Client: The target is an IclR-ED domain-containing protein from Klebsiella pneumoniae, possibly just one domain of it: MGSGCPFSVPPGRLWLASLPEAECETVLQRITREQRTPYTVTDIASLMEKIAQVRRQGYATIEQEFEIGMLVLAVPLTDREGTWWGALSLTSHQSRTSLEALCRDHLDLLYSAQAMLVG

The starting binder is a nanobody, numbered sequentially along the chain like the target: QVQLVESGGGLVQAGGSLRLSCAASGLTFSTAVLGWFRQAPGKEREFVAAINSGGSTNYADSVKGRFTISRDNSKNTQYLQMNSLKPEDTAVYYCAAAARIRGLPGYWALYWGQGTQVTVSS

Backbone model:
Amino acid sequence: MGSGCPFSVPPGRLWLASLPEAECETVLQRITREQRTPYTVTDIASLMEKIAQVRRQGYATIEQEFEIGMLVLAVPLTDREGTWWGALSLTSHQSRTSLEALCRDHLDLLYSAQAMLVG
Amino acid sequence: QVQLVESGGGLVQAGGSLRLSCAASGLTFSTAVLGWFRQAPGKEREFVAAINSGGSTNYADSVKGRFTISRDNSKNTQYLQMNSLKPEDTAVYYCAAAARIRGLPGYWALYWGQGTQVTVSS
Repeated sequence: MGSGCPFSVPPGRLWLASLPEAECETVLQRITREQRTPYTVTDIASLMEKIAQVRRQGYATIEQEFEIGMLVLAVPLTDREGTWWGALSLTSHQSRTSLEALCRDHLDLLYSAQAMLVG
Repeated sequence: QVQLVESGGGLVQAGGSLRLSCAASGLTFSTAVLGWFRQAPGKEREFVAAINSGGSTNYADSVKGRFTISRDNSKNTQYLQMNSLKPEDTAVYYCAAAARIRGLPGYWALYWGQGTQVTVSS
């Protein structure tokens, strides 16, 4: 992961979810976990739970953790052999939609949009 | 702020052609992967075509041989040439761009426009 703040953005949570659990926890302990909004999850145990959810569902969401009102949905980019190449994300705002609606309306589209990048 | 604006939609008879255009502001297309999606009434939005920064293209099976995607980076614009149109192509067509997230190789942000209606009459 580059110089970004991986724990509070969906591409970073997808990357963290790709790591073995112990390695993921080690990364979280080493980085500065800035409280960017009142909604930012900074507690390691809580972050590990959210990352476990990302592993189970296969996609990542962020609700207001990076910026108030910001909603982000991201899917991993994998090729037909299962090799992980990164992530494709979509950002919206709570004034236009809800997280539930964003996922319902756009998750399948994001998966199909992977074809723009790895197809 | 990023804004993608489609144009060129309209009503056309089956067998006809249309050319859609999409211009961007707040986003430079030259390093982006560009594409088109469409949404027919009562259906989910589906992938139509994409072109990467190197010019390689990818198409949905339903449009191969009939649609051609292209880009003009000097005008910050992409195009979808749609030939041999069928009533099944009737949909709202959305311009899309995937931009690299600075500092994160392999990580992309997806943007799309408001859409333009294409109606193909039999």

Where do they meet?

Consultant: The nanobody's CDR3 loop runs along a target strand, making backbone hydrogen bonds with Ala87 and Ser89. Its framework and CDR side chains also cover a largely hydrophobic stretch of the target, from Leu109 to Leu117. All structures and outcomes here are computed predictions, untested by experiment.

Client: Take Gly106→Ile in CDR3. The glycine makes a backbone hydrogen bond with target Ala87.

Consultant: That mutant is expected to be a weaker binder than the start. Isoleucine rests against target Trp84 and Gly86, but the Ala87 bond is gone. A side chain here may interfere with the way the loop lies along the strand.

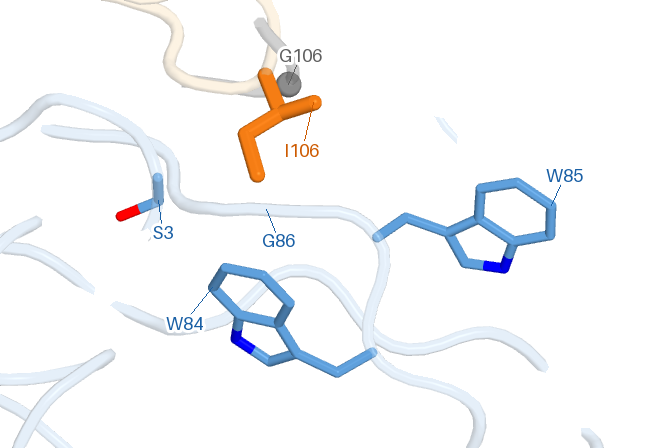
Gly106→Ile beside target Trp84, Trp85 and Gly86, with the old side chain gray, the new one orange and target residues blue. Here and below, any dashes link polar atoms that lie close in one sampled model; the discussion ignores those that don't recur across predictions.

Client: What about Leu104→Arg? That CDR3 leucine has no consistent contact with the target.

Consultant: The predicted effect is negative. Arginine only grazes target Met1. The contacts don't explain the loss, though leucine may help shape the loop.

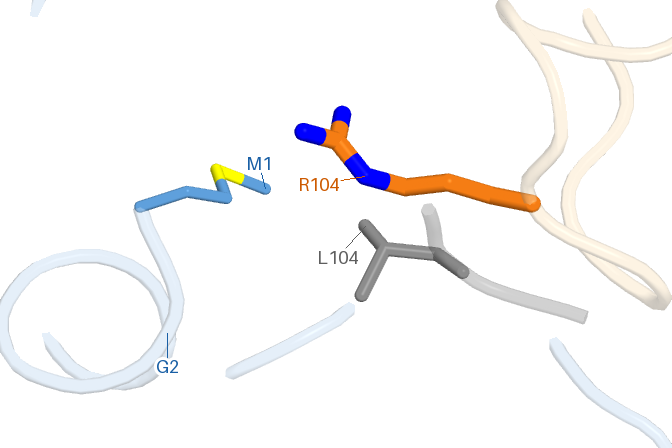
Leu104→Arg near target Met1 and Gly2.

Client: And Leu104→Gly, at that same position?

Consultant: It is expected to be a much weaker binder, and the complex can't be placed with confidence. Glycine adds backbone freedom, which could loosen the loop.

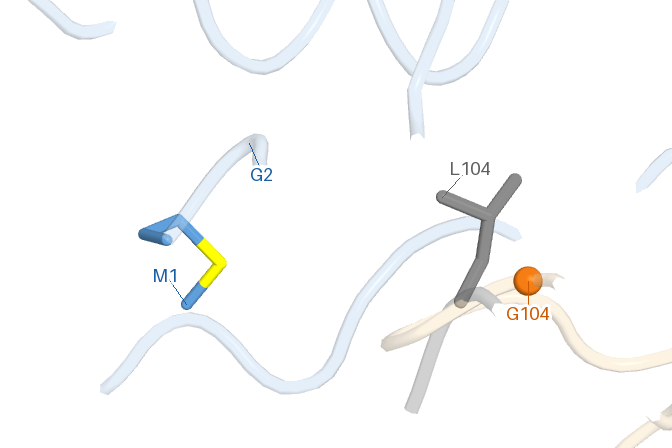
Leu104→Gly, with target Met1 and Gly2.

Client: How does Trp108→Tyr fare? The binder's tryptophan lies against target Leu117, while its backbone hydrogen-bonds to Ala87 and Ser89.

Consultant: This mutant is expected to be a stronger binder and becomes the current lead. Tyrosine keeps those interactions and adds packing against target Leu77 and Trp85. The smaller aromatic ring probably settles better between these hydrophobic residues.

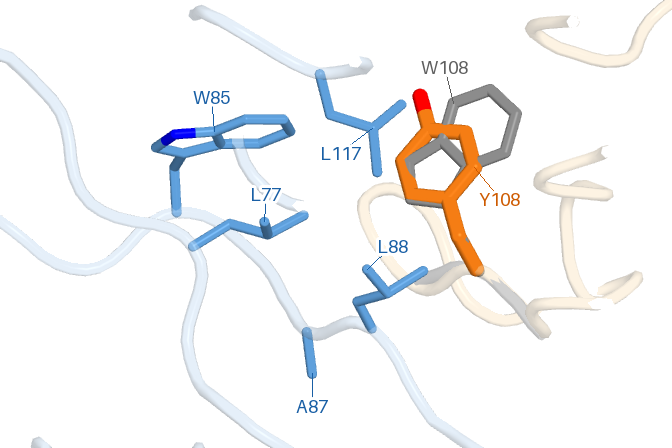
Trp108→Tyr among target Leu77, Trp85, Ala87, Leu88 and Leu117.

Client: With Tyr108 in place, consider Ala96→Ile. The alanine, at the base of CDR3, touches target Met116.

Consultant: The predicted effect is strongly negative. Isoleucine still touches Met116, but binder Phe47 loses target Ala115, and Tyr108 trades target Trp85 for Leu88. A new hydrogen bond from binder Arg45 to the backbone of target Asp105 doesn't compensate. The extra bulk seems to disturb the surrounding fit.

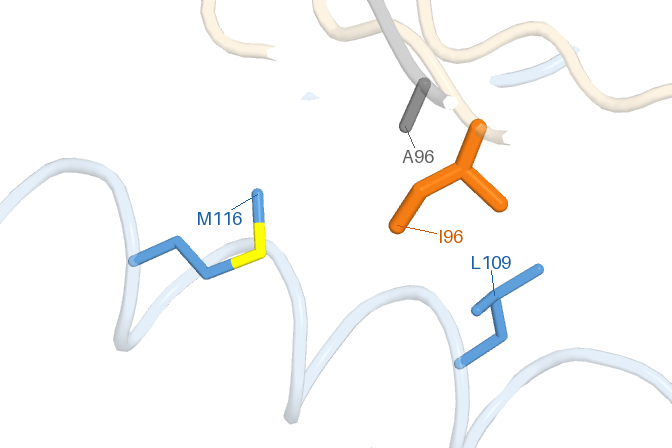
Ala96→Ile with target Leu109 and Met116.

Client: What does Tyr108→Leu do? The tyrosine sits among target Leu77, Trp85 and Leu117, with its backbone bonded to the strand.

Consultant: Expect a far weaker binder than the current lead, with no reliable predicted arrangement of the complex. Leucine is hydrophobic, but presumably lacks the reach and flat face that suit this spot.

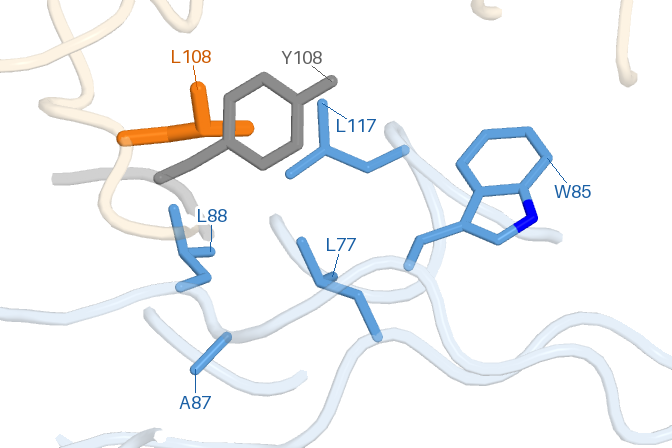
Tyr108→Leu, with target Leu77, Trp85, Ala87, Leu88 and Leu117.

Client: Then Gly106→Tyr, at the glycine whose backbone pairs with target Ala87?

Consultant: The predicted effect is negative, and large. The Ala87 bond survives, and tyrosine packs against target Met1 and Trp85. So losing that bond can't be the whole trouble at this position. The loop may need glycine's small size or the backbone angles it permits.

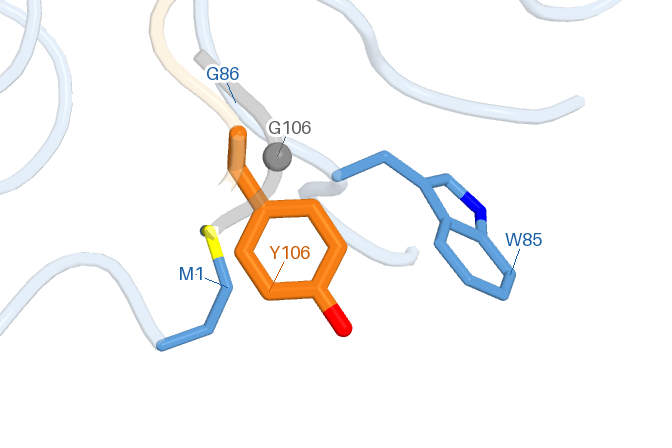
Gly106→Tyr beside target Met1, Trp85 and Gly86.

Client: What happens with Leu104→Gly now that Tyr108 is present? In the current lead, the leucine just brushes target Met1.

Consultant: Here too the mutant is expected to be a weaker binder, though the drop is less severe than before. Glycine makes no lasting target contact. So little contact is lost that an effect on the loop's shape remains plausible.

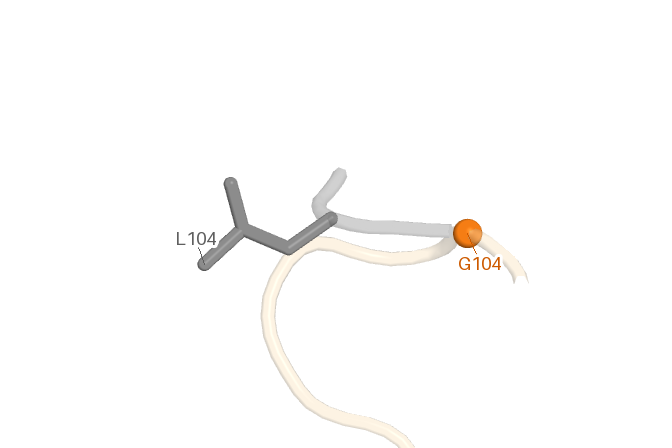
Leu104→Gly with the old binder laid onto the new pose, and no target residue close enough to draw.

Client: Take Tyr107→Trp. In the current lead, this tyrosine contacts target Met1, Pro11, Trp84 and Ala87, and hydrogen-bonds to the Pro11 backbone.

Consultant: The predicted effect is about neutral, so the current lead stays. Tryptophan keeps Pro11 and Ala87, exchanges Met1 and Trp84 for Val9, Pro10, Val72 and Ser89, and hydrogen-bonds to Ser89 instead. Binder Leu104 also picks up target Pro6. This surface apparently accommodates either large ring, with the gains offsetting the losses.

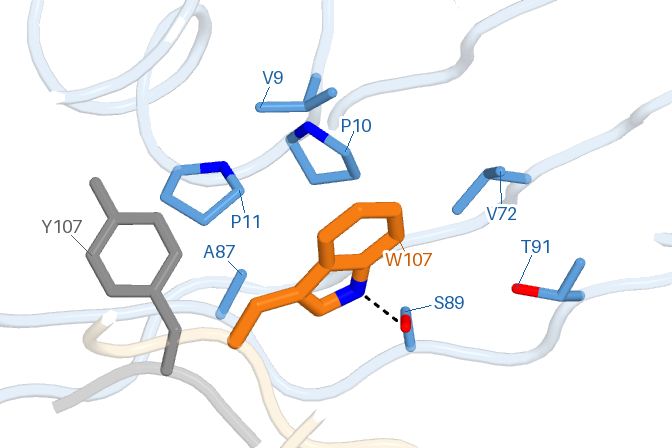
Tyr107→Trp among target Val9, Pro10, Pro11, Val72, Ala87 and Ser89.

Client: And Leu110→Arg in the binder? That leucine nestles against target Leu88, Ala113 and the target's own Leu110, and pairs its backbone with Ser89.

Consultant: This one is expected to be a much weaker binder, and no dependable binding position emerges. Burying a long, charged side chain in that hydrophobic patch is probably costly.

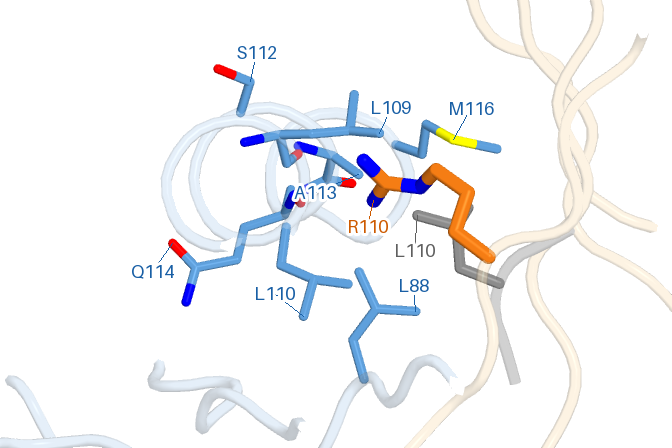
Leu110→Arg laid onto the earlier design's pose, with target Leu88, Leu109, Leu110, Ala113 and Met116.

Client: How about Tyr108→Val, replacing the ring that meets target Leu77, Trp85 and Leu117?

Consultant: The predicted effect is sharply negative, and the placement of the nanobody becomes uncertain. Valine's branched shape generally suits strands, but it is probably too short to fill the space the ring occupies.

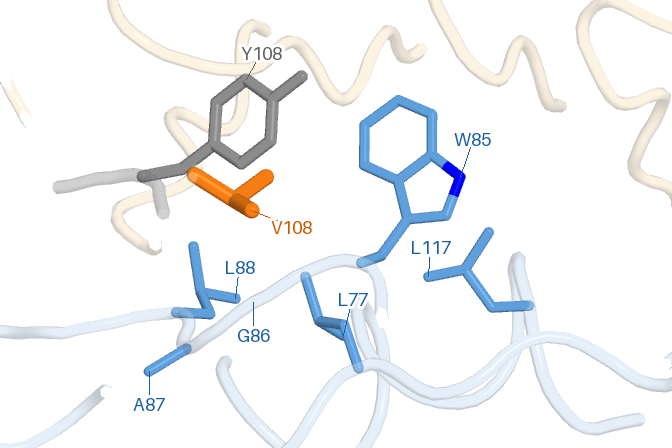
Tyr108→Val, with target Leu77, Trp85, Ala87, Leu88 and Leu117.

Client: What of Gly106→Thr? Again, the glycine contributes its backbone bond to target Ala87.

Consultant: The mutant is expected to be a weaker binder. Threonine keeps that bond, touches target Trp85 and hydrogen-bonds to its backbone. Next door, binder Tyr107 leaves target Trp84 to pack against and hydrogen-bond with Ser89. Isoleucine, tyrosine and threonine all add contacts yet fall short, suggesting that the loop's geometry matters more here.

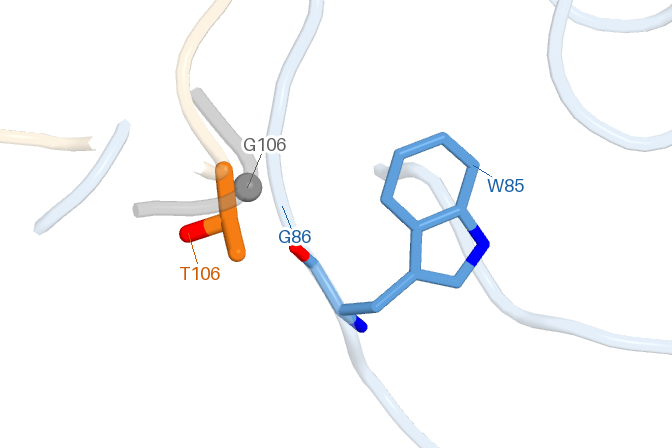
Gly106→Thr next to target Trp85 and Gly86.

Client: Suppose Tyr108→His, putting a different ring against target Leu77, Trp85 and Leu117.

Consultant: A far weaker binder is expected, with no trustworthy model of the complex. Histidine is aromatic, but smaller and more polar than tyrosine or tryptophan. Together with leucine and valine, it suggests that the site needs a large, mostly hydrophobic ring.

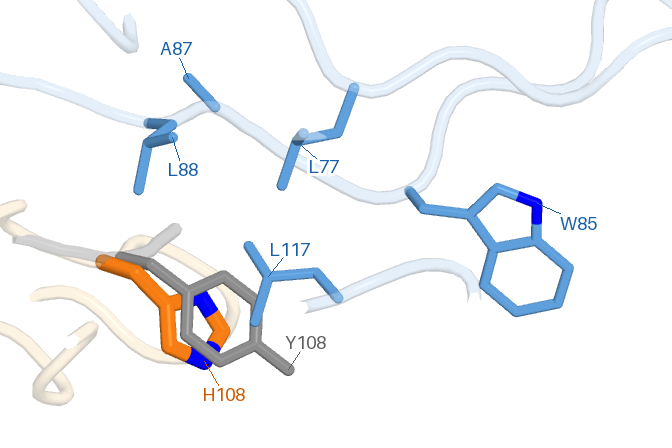
Tyr108→His, with target Leu77, Trp85, Ala87, Leu88 and Leu117.

Client: Over in CDR1, what about Gly35→Ile? The glycine has only a glancing contact with target Met116.

Consultant: Predicted binding is essentially unchanged, and the change isn't kept. Isoleucine reaches target Ala113, while binder Phe37 moves from Ala113 and Met116 to Leu109. Binder Phe47 loses target Ala115, and Tyr108 gains Leu88. The added bulk seems to redistribute the packing without improving it.

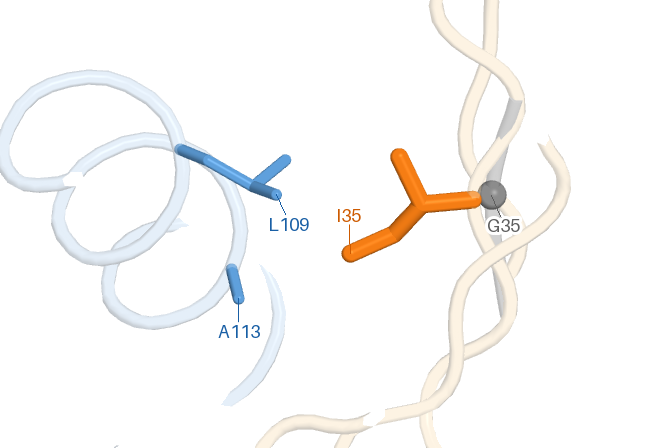
Gly35→Ile near target Leu109 and Ala113, with the old binder laid onto the new pose.

Client: And Tyr107→Gly? That removes the ring lying against target Met1, Pro11, Trp84 and Ala87, along with its hydrogen bond to Pro11.

Consultant: The predicted effect is heavily negative. Glycine only skims target Pro11, Ala87 and Ser89, and the nanobody shifts. Binder Tyr108 loses target Leu117 and a hydrogen bond to Ser89. Binder Leu104, Pro105 and Tyr108 find new contacts, and Glu44 moves away from the like-charged target Asp108, but these don't make up the loss. A large ring at 107 likely anchors the loop.

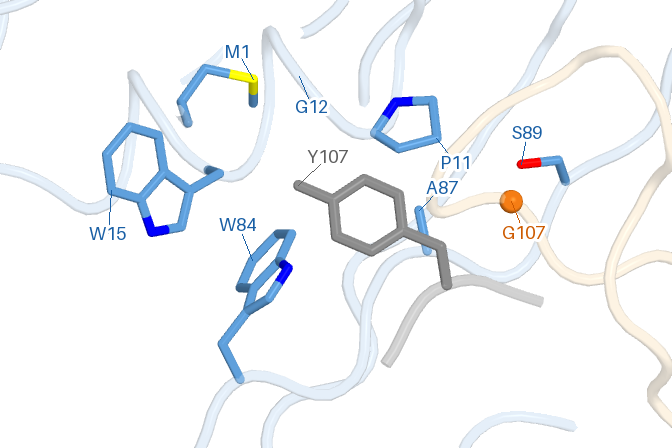
Tyr107→Gly, with target Met1, Pro11, Trp15, Trp84, Ala87 and Ser89.

Client: What does Leu34→Met do? This CDR1 leucine makes only marginal contact with target Met116.

Consultant: The mutant is expected to be a stronger binder, and it takes over as the current lead, with Tyr108 retained. Methionine's contact with Met116 is just as marginal, and binder Trp112 loses target Leu109, so the contacts don't account for the gain. This position usually points into a nanobody's core, so internal packing might be responsible.

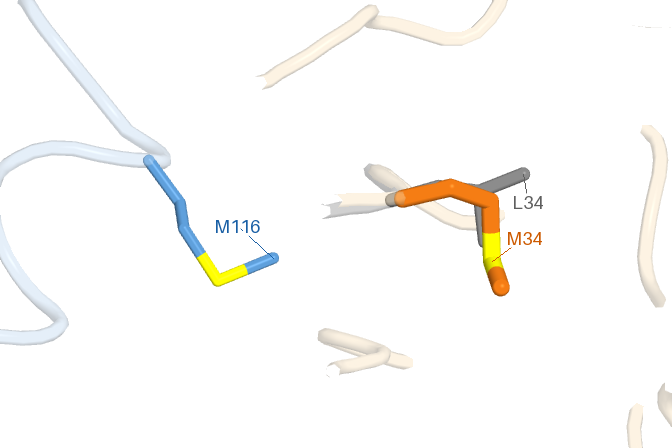
Leu34→Met near target Met116.

Client: On that lead, how does Pro105→Tyr fare? The CDR3 proline lightly touches target Met1.

Consultant: The predicted effect is strongly negative, leaving the binding position unresolved. Proline restricts the backbone, and that restraint may help hold the loop ready for the target strand.

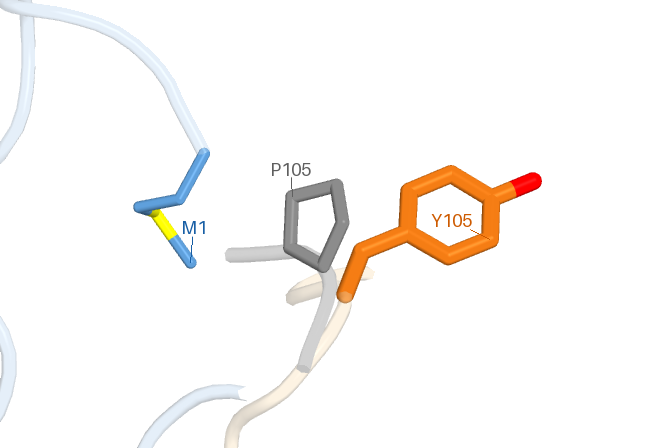
Pro105→Tyr with target Met1.

Client: And Val33→Met? The CDR1 valine sits against target Met116 and Leu117.

Consultant: It is expected to be a much weaker binder than the current lead. Methionine keeps Leu117 but loses Met116, and binder Tyr108 loses target Trp85. The compact valine probably fits against both residues in a way the longer chain can't.

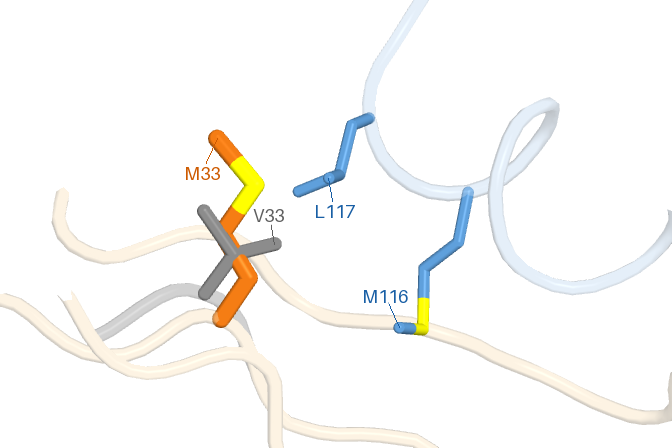
Val33→Met beside target Met116 and Leu117.

Client: Which design comes out best overall?

Consultant: The one with Leu34→Met + Trp108→Tyr. It is expected to be a far stronger binder than the start, although confidence in its modelled interface is only moderate. Its sequence is: QVQLVESGGGLVQAGGSLRLSCAASGLTFSTAVMGWFRQAPGKEREFVAAINSGGSTNYADSVKGRFTISRDNSKNTQYLQMNSLKPEDTAVYYCAAAARIRGLPGYYALYWGQGTQVTVSS

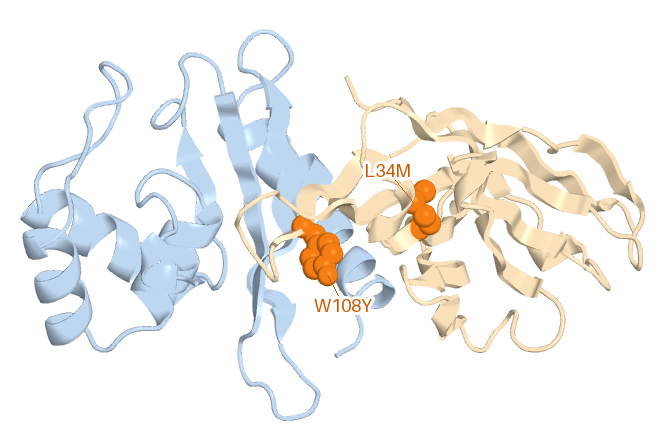
The whole final complex, with the target pale blue, the binder pale orange and the side chains changed by Leu34→Met + Trp108→Tyr as orange spheres.

Client: So what does this target want from a binder?

Consultant: The predictions favor a CDR3 that pairs its backbone with target Ala87 and Ser89 through binder positions 106, 108 and 110. They prefer glycine at 106, tyrosine or tryptophan at 107 against target Pro11, and tyrosine at 108 against target Leu77, Trp85 and Leu117. Binder Leu110 suits the hydrophobic patch at target Leu88, Leu110 and Ala113. Leu104 and Pro105 are worth keeping, perhaps for the loop's shape.

Around target Met116, the predictions favor compact side chains at binder positions 33 and 96, with methionine at 34. Binder Phe37, Phe47, Ala50, Arg45 and Asn58 also contact that stretch of the target, and Ala98 meets Leu117, but no mutant tests them.

The changes to avoid, as predicted, are a side chain at 106, loss of the ring at 107, smaller residues at 108, arginine at 104 or 110, and extra bulk at 33 or 96. New contacts alone are a poor guide here, because the modelled interface seems to depend more on preserving its close fit.